# Substitutions in an antibody Fv against a DUF3562 domain-containing protein

The binder covered a helical face of its target, a DUF3562 domain-containing protein from Streptomycetaceae. Small and hydrophobic residues formed the middle of this surface, with acidic side chains at either end. No experiment stands behind the structures or binding outcomes described here; all are predictions.

Target sequence: MTWVWPEDEEAMRLVATRLKSAHPGADPATVEALVAGAYDELRDAKVRTFIPILTERRVRALLAMPPPDNRPTPES

Starting Fv: VH: EVQLVESGGGLIQPGGSLRLSCAASGLTLSDSDMHWVRQAPGKGLEWVSVLERDGDTDYADSVKGRFTISRNNSKNTLYLQMNSLRAEDTAIYYCARLRWLEDSSWGQGTLVTVSS VL: DIQMTQSPSSVSASVGDRVTITCRASQGISASLAWYQQKPGKAPQLLIYAAKILASGVPPRFSGSGSGTDFTLTITSLQPEDFASYYCQQQQNNRRTTFGGGTKVEIK

Predicted structure:
């Protein structure tokens, strides 16, 4: 994944390791792709010390989401 | 709600020039990597260009040197300047914010026809 | 550039059928792959990202699998609204993202 700046590489590797440990049923490659994507959303943040925490929170939320609801749209 | 609206397509002769516009609402262009993707009639999707949020650009080999991507941040509008147009450039041109974790946002497209 | 080879190019199917579409990358892309659905006259819509995660509002009859170079999109019970074209997209190289050639799913 080419979206992680060098200074953030170690932190993102640790985030991915924690998420894989916490979600053993999730495909490790999928967890890594989610971490890279969440980091991409955050990498320009002004306060960079929160990027690892926010990345991990974002991916945890995506891994915990229930299946999408496919109910018909109600009439308005 | 994100909306992307392309305009500026039309019929042009080979060798001509055309500028496409993509007006954005619901997002700030300078905070996003923005792409142009085209689709020739009856064909598949072809990536054309990116303007990254930091200002860096890249182009498909088939258009490099002829097409230029840019934006005007105060108008929140993305542009594709197309020079030296060829018949093979005939396509619907989409602007898109391609996101990796949520719905990508695409415009409805604008048709460019390059024909004598 | 990473080439994406998608097959089949088209499939004729009936409502209720199971449809499988495959996509192969010319090099390893881990799970950095998306699937799009496109209906005639409309822009593409994201269906699946990270190879396996359904986008918001996508019904569970759609599923994605694979990592590395070989990926599969499966529709387990085809519905009338699923007749469309489907494209894979590699997201490993974000600057130079590329698409598969597409699969048109048609009513038999």
């Amino acid at each position: 994944m080419t979206w992680v700046w060098p200074e953030d590489e170690e932190a993102m590797r640790l985030v991915a390791t924690r998420l894989k440990s916490a979600h053993p049923g999730a495909d490790p490659a999928t967890v890594e792709a989610l971490v890279a994507g969440a980091y991409d959303e955050l990498r320009d943040a002004k306060v960079r010390t929160f990027i690892p925490i926010l990345t991990e929170r974002r991916v945890r939320a995506l891994l915990a989401m229930p299946p999408p609801d496919n109910r018909p749209t109600p009439e308005s | 709600e994100v909306q992307l609206v392309e305009s500026g397509g039309g019929l042009i002769q080979p060798g001509g020039s055309l500028r496409l516009s993509c007006a954005a609402s619901g997002l700030t262009l300078s905070d996003s990597d923005m792409h142009w993707v085209r689709q020739a009639p009856g064909k598949g999707l072809e990536w054309v260009s990116v303007l990254e949020r930091d200002g860096d650009t890249d182009y498909a080999d088939s258009v490099k040197g002829r097409f230029t991507i840019s934006r005007n941040n105060s108008k929140n509008t993305l542009y594709l300047q197309m020079n030296s147009l060829r018949a093979e450039d005939t396509a619907i041109y989409y602007c898109a914010r391609l996101r990796w974790l949520e719905d990508s946002s695409w415009g409805q497209g604008t048709l460019v026809t390059v024909s004598s | 550039d990473i080439q994406m080879t998608q097959s089949p190019s088209s499939v004729s199917a009936s409502v209720g059928d199971r449809v499988t579409i495959t996509c192969r990358a010319s090099q390893g892309i881990s799970a950095s792959l998306a699937w799009y659905q496109q209906k005639p006259g409309k822009a593409p819509q994201l269906l699946i990202y990270a190879a396996k995660i359904l986008a918001s509002g996508v019904p569970p009859r759609f599923s994605g699998s694979g990592s590395g170079t070989d990926f599969t999109l499966t529709i387990t019970s085809l519905q009338p609204e699923d007749f469309a074209s489907y494209y894979c997209q590699q997201q490993q190289n974000n600057r130079r993202t590329t698409f598969g050639g597409g699969t048109k799913v048609e009513i038999k």

Binder residues are marked VH or VL and numbered sequentially along each chain. Each round was compared with the parent, the best design up to that point.

## Round 1: VL N94E

For predicted binding, VL N94E was strongly detrimental. The CDR-L3 asparagine had only grazed target M1, T2 and W3, and the variant could not be placed reliably. Repulsion from nearby target D40 may have contributed.

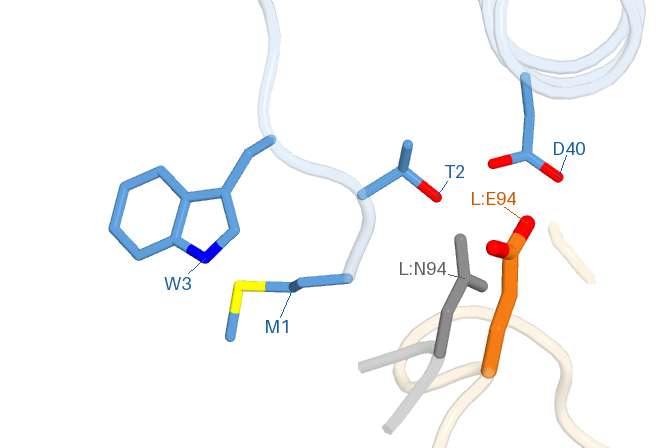
VL N94E, with the old side chain gray, the new one orange, and target M1, T2, W3 and D40 blue. These views use one predicted model apiece and draw its polar contacts as dashes; a bond that most other predictions lack is treated as absent in the text.

## Round 2: VL Y49R

Variant VL Y49R had lower predicted affinity than the parent. The framework tyrosine had rested on target L34, whereas arginine only brushed target L62, and several VH contacts shifted. A charged group probably covered this hydrophobic patch less well than a ring.

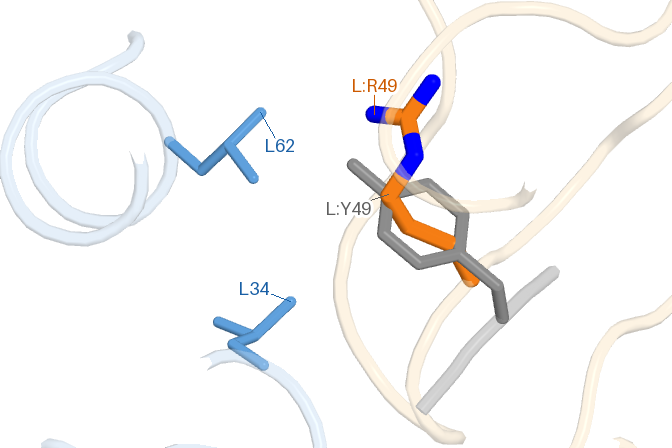
VL Y49R with target L34 and L62.

## Round 3: VL S32W

Introducing VL S32W was predicted to lower binding sharply. The CDR-L1 serine had lightly touched target M1 and A33, and no dependable binding mode emerged with tryptophan. Its broad, rigid ring may not have fitted beside the helix.

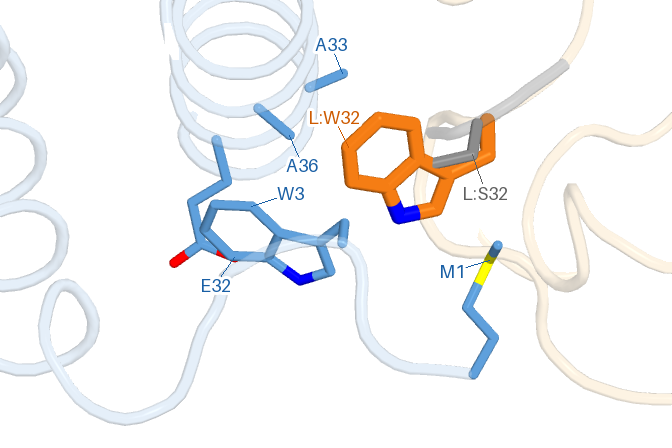
VL S32W with target M1, W3, E32, A33 and A36.

## Round 4: VH R53H

Given VH R53H, the binder was expected to bind far worse. The CDR-H2 arginine had formed salt bridges with target D40 and D44 and a hydrogen bond to the D40 backbone. The variant's placement was uncertain, but histidine, shorter and mostly uncharged, presumably could not replace those interactions.

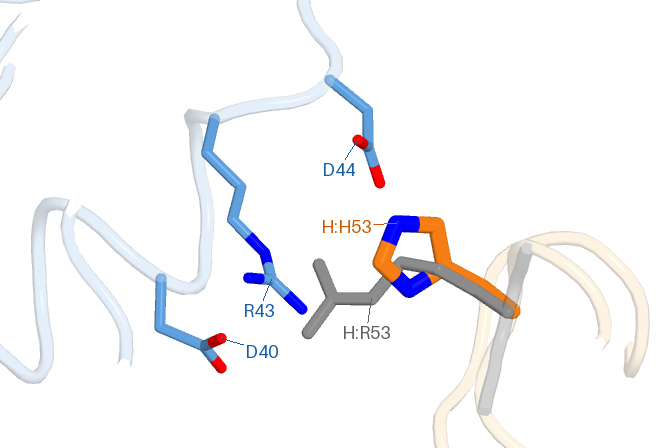
VH R53H laid onto the parent's pose, with target D40, R43 and D44.

## Round 5: VL I53M

Following VL I53M, modelled binding was stronger. In CDR-L2, methionine kept the isoleucine's packing against target T30 and L34 and also reached L62. Its longer, flexible chain apparently covered more of the hydrophobic patch. This variant became the parent.

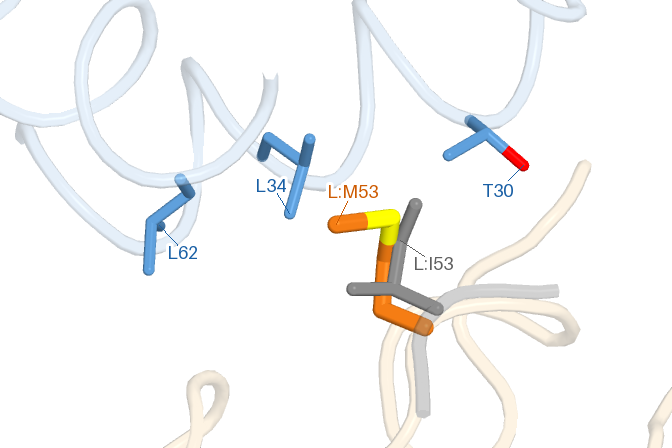
VL I53M with target T30, L34 and L62.

## Round 6: VH L101W

Of the parent and the VH L101W variant, the better predicted binder was the parent, by far. The CDR-H3 leucine had nestled among target L34, G37, A38, R58 and L62. Tryptophan gained target E41 but gave up L34 and A38, while VL M53 lost target L62. The ring seemed too large for the leucine's seat.

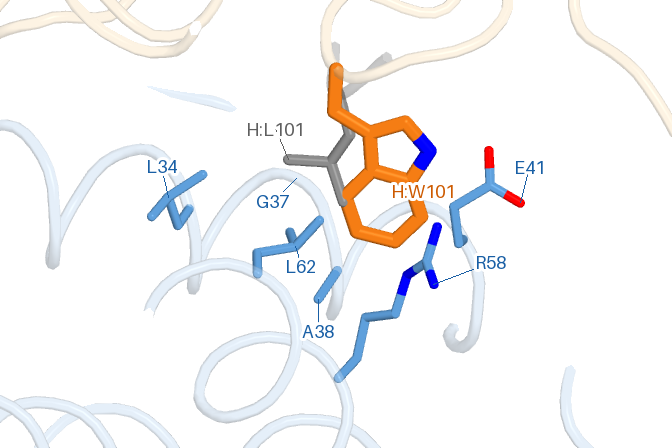
VH L101W with target L34, G37, A38, E41, R58 and L62.

## Round 7: VH R99E + VL Y49D + VL K52E

As far as computed binding went, VH R99E + VL Y49D + VL K52E was highly detrimental. It removed the salt-bridge partners of target E41 (VH R99) and D27 (VL K52), along with the ring on target L34. No reliable complex emerged. Added acids probably repelled the acidic surface, although no single substitution could be blamed.

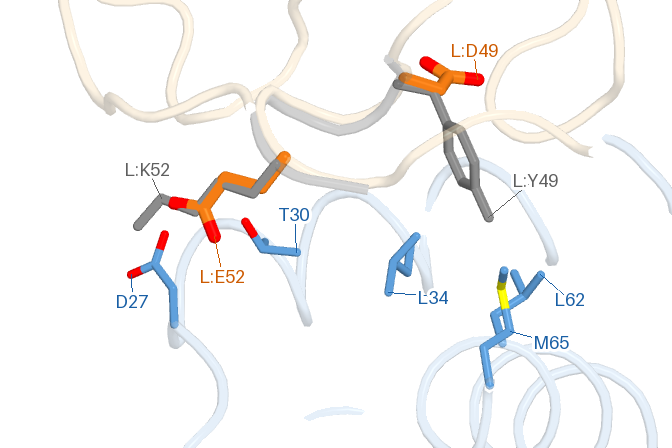
VL K52E + VL Y49D laid onto the parent's pose, with target D27, T30, L34, L62 and M65.

## Round 8: VH R99N

Variant VH R99N fell below the parent in predicted affinity. The CDR-H3 arginine's salt bridge with target E41 gave way to a marginal contact. VH R53 also lost its bridge to target D44, and VH W100 its packing against target D40. Asparagine likely lacked the necessary reach and charge.

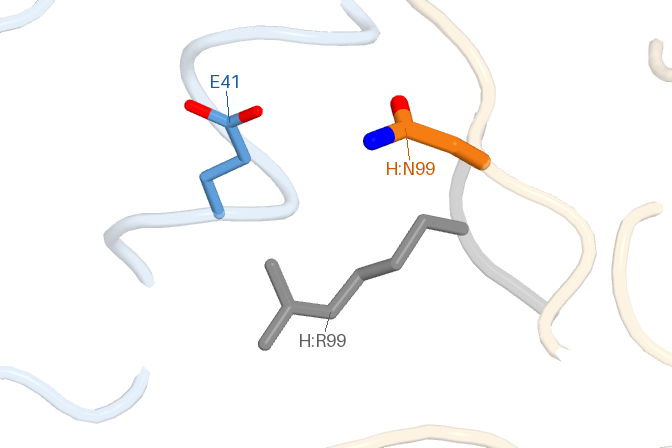
VH R99N with target E41.

## Round 9: VL Q92E

Introducing VL Q92E lowered predicted binding. The CDR-L3 glutamine had scarcely met target M1 and T2, whereas glutamate formed backbone-to-backbone hydrogen bonds with them. VH W100 also gained packing against target A33 and A36. These gains did not explain the decline.

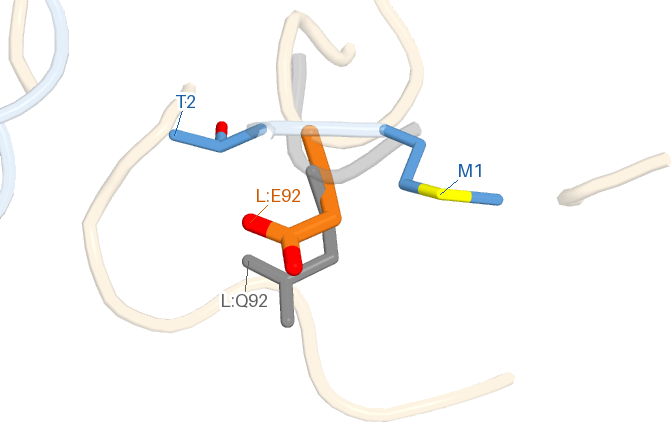
VL Q92E with target M1 and T2.

## Round 10: VL A31L

With VL A31L, the binder was expected to bind much worse. The CDR-L1 leucine kept contact with target A29 and added A33. However, VL A50 lost its backbone hydrogen bond to target T30, and VH W100 came off target D40, suggesting that the extra bulk had shifted the fit.

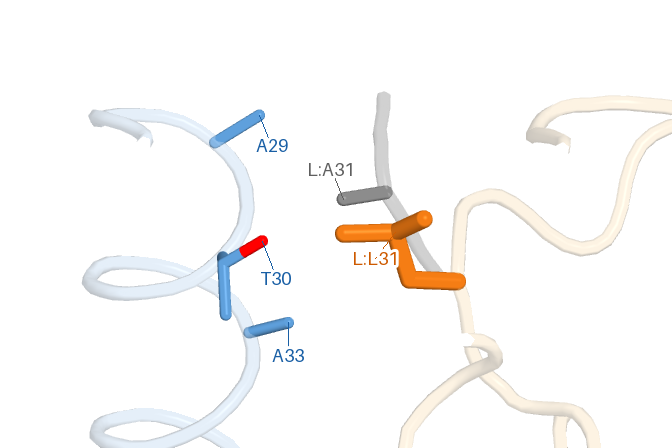
VL A31L with target A29, T30 and A33.

## Round 11: VH D103N + VL S32K + VL N94K

After VH D103N + VL S32K + VL N94K, the binder was predicted to bind more strongly. VH D103 in CDR-H3 had sat near the like charge of target E41, and asparagine hydrogen-bonded to that glutamate instead. VL K32 packed against target A33, while VL K94 skimmed target A36, G37 and D40.

All three made the binder more positive, which plausibly suited the acidic surface, but their contributions were not separated. They were carried forward together.

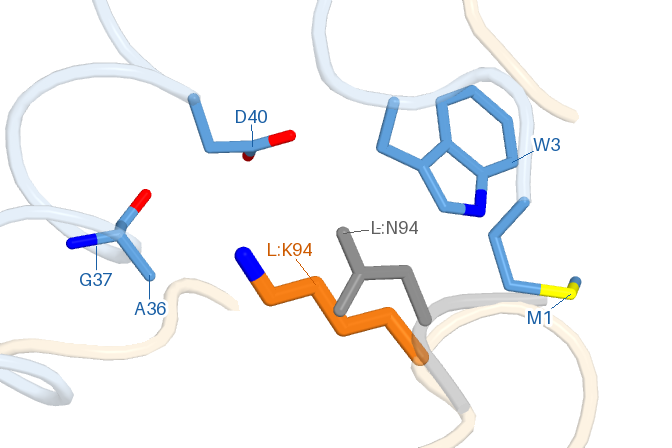
VL N94K with target M1, W3, A36, G37 and D40.

## Round 12: VL K52S

Between the parent and the VL K52S variant, neither was clearly the better predicted binder. The CDR-L2 lysine's packing and salt bridge with target D27 were exchanged for a hydrogen bond to target T30. Either the bridge mattered little or the new bond compensated. The parent was kept.

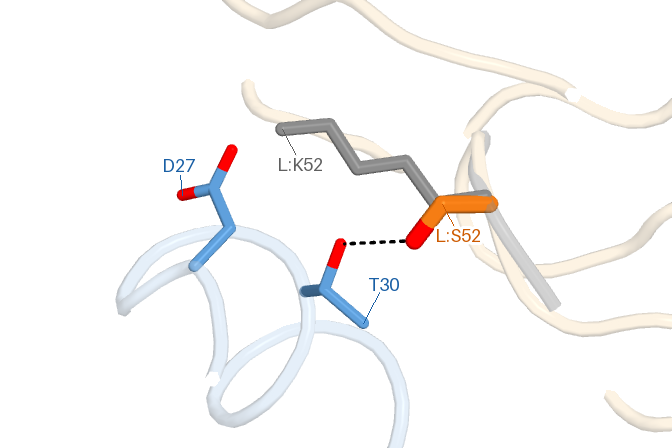
VL K52S with target D27 and T30.

## Round 13: VL L54W

In terms of modelled binding, VL L54W was neutral. Leucine and tryptophan at this CDR-L2 position both lay against P68 in a target loop. The larger ring found no additional partner and was not retained.

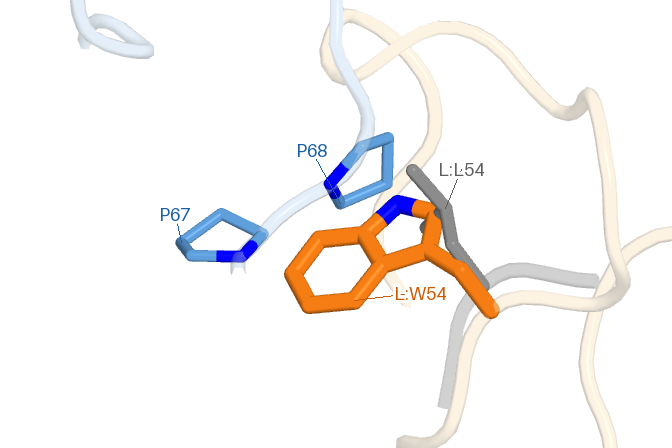
VL L54W with target P67 and P68.

## Round 14: VL K52R

Variant VL K52R was similar to the parent in predicted affinity. Arginine preserved the salt bridge with target D27 and added packing and a hydrogen bond at target T30. As with serine, the change in contacts made little difference, and lysine stayed.

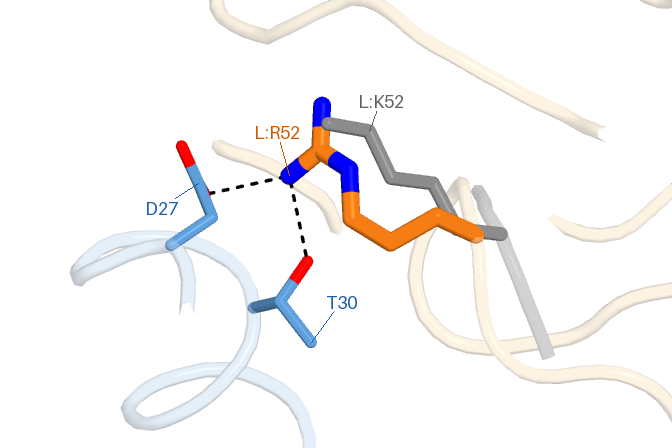
VL K52R with target D27 and T30.

## Round 15: VH W100L

Introducing VH W100L raised predicted binding. The CDR-H3 tryptophan had leaned on target D40 and hydrogen-bonded to it. Leucine instead packed against target W3, A36 and G37, and VL Q91 gained a backbone hydrogen bond to target W3. The smaller side chain probably fitted this nonpolar spot better. The variant became the parent.

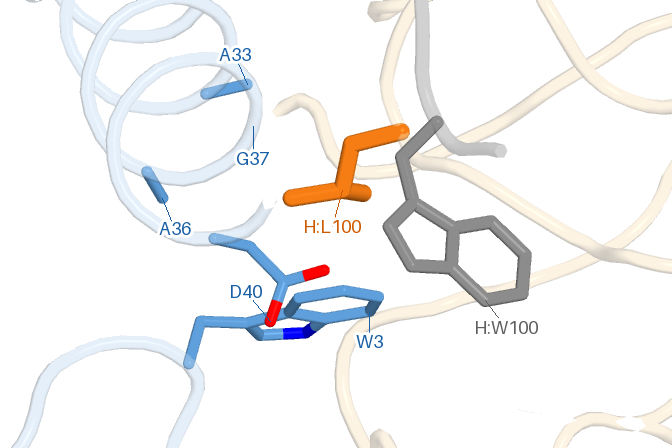
VH W100L with target W3, A33, A36, G37 and D40.

## Round 16: VH L29V + VL Q91L + VL K94R

Given VH L29V + VL Q91L + VL K94R, the binder was expected to bind about as well as before. VH position 29 made no consistent target contact in either form. VL L91 kept the backbone bond to target W3 and added packing there. VL K94 had by now formed a salt bridge with target D40, which arginine traded for a hydrogen bond to the target T2 backbone. Gains and losses may have cancelled, and the parent was kept.

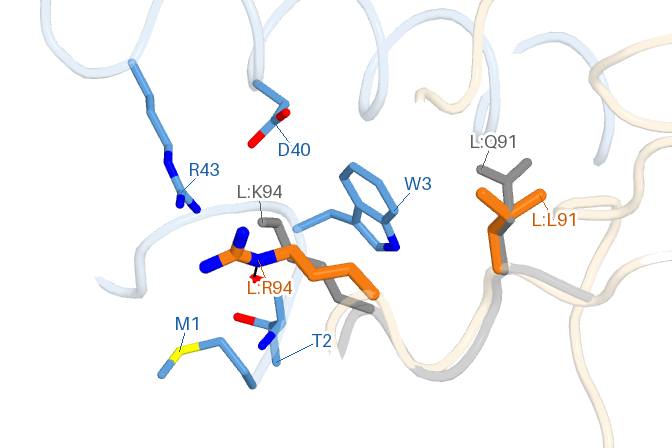
VL K94R + VL Q91L with target M1, T2, W3, D40 and R43.

## Round 17: VL R95E

Following VL R95E, computed binding was about as strong as before. Both CDR-L3 residues rested against target M1 without a salt bridge, which may explain why reversing the charge mattered little. The substitution was not carried forward.

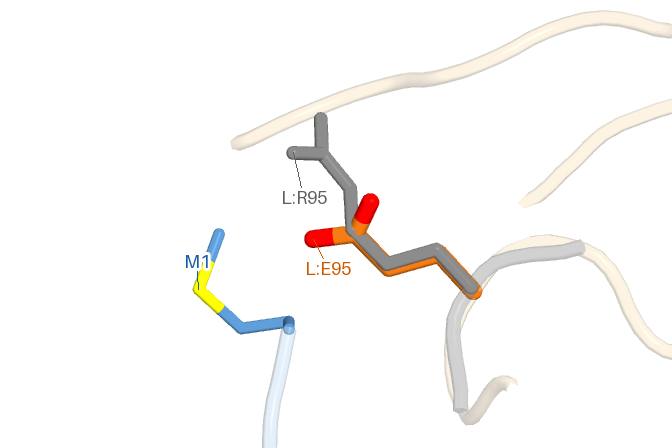
VL R95E with target M1.

## Final design

The best design came from round 15 and carried VH W100L + VH D103N + VL S32K + VL I53M + VL N94K. It was predicted to bind far better than the starting Fv, with a confidently modelled interface.

Final Fv: VH: EVQLVESGGGLIQPGGSLRLSCAASGLTLSDSDMHWVRQAPGKGLEWVSVLERDGDTDYADSVKGRFTISRNNSKNTLYLQMNSLRAEDTAIYYCARLRLLENSSWGQGTLVTVSS VL: DIQMTQSPSSVSASVGDRVTITCRASQGISAKLAWYQQKPGKAPQLLIYAAKMLASGVPPRFSGSGSGTDFTLTITSLQPEDFASYYCQQQQNKRRTTFGGGTKVEIK

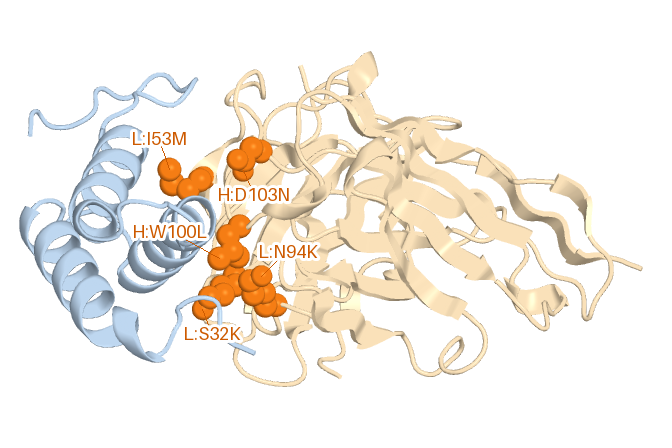
The final complex, with the target pale blue, the binder pale orange and side chains that differ from the start as orange spheres.

## What this target wants from a binder

The predictions favored closely fitted hydrophobic side chains in the center. VH L101, VL Y49 and VL M53 covered the patch around target L34 and L62, while VH L100 met target W3, A36 and G37.

Toward target D40, E41 and D44, they favored long, positive side chains at VH R53 and VH R99. A neutral hydrogen-bonding residue at VH 103 and lysines at VL 32 and VL 94 were favored as a set. VL 52, VL 54 and VL 95 tolerated the single substitutions tried.

The predictions argued against tryptophan at VH 101 or VL 32, leucine in place of the small VL A31, a charge in place of VL Y49, and glutamate at VL 92 or VL 94. Fit and local charge appeared to matter more than simply adding contacts.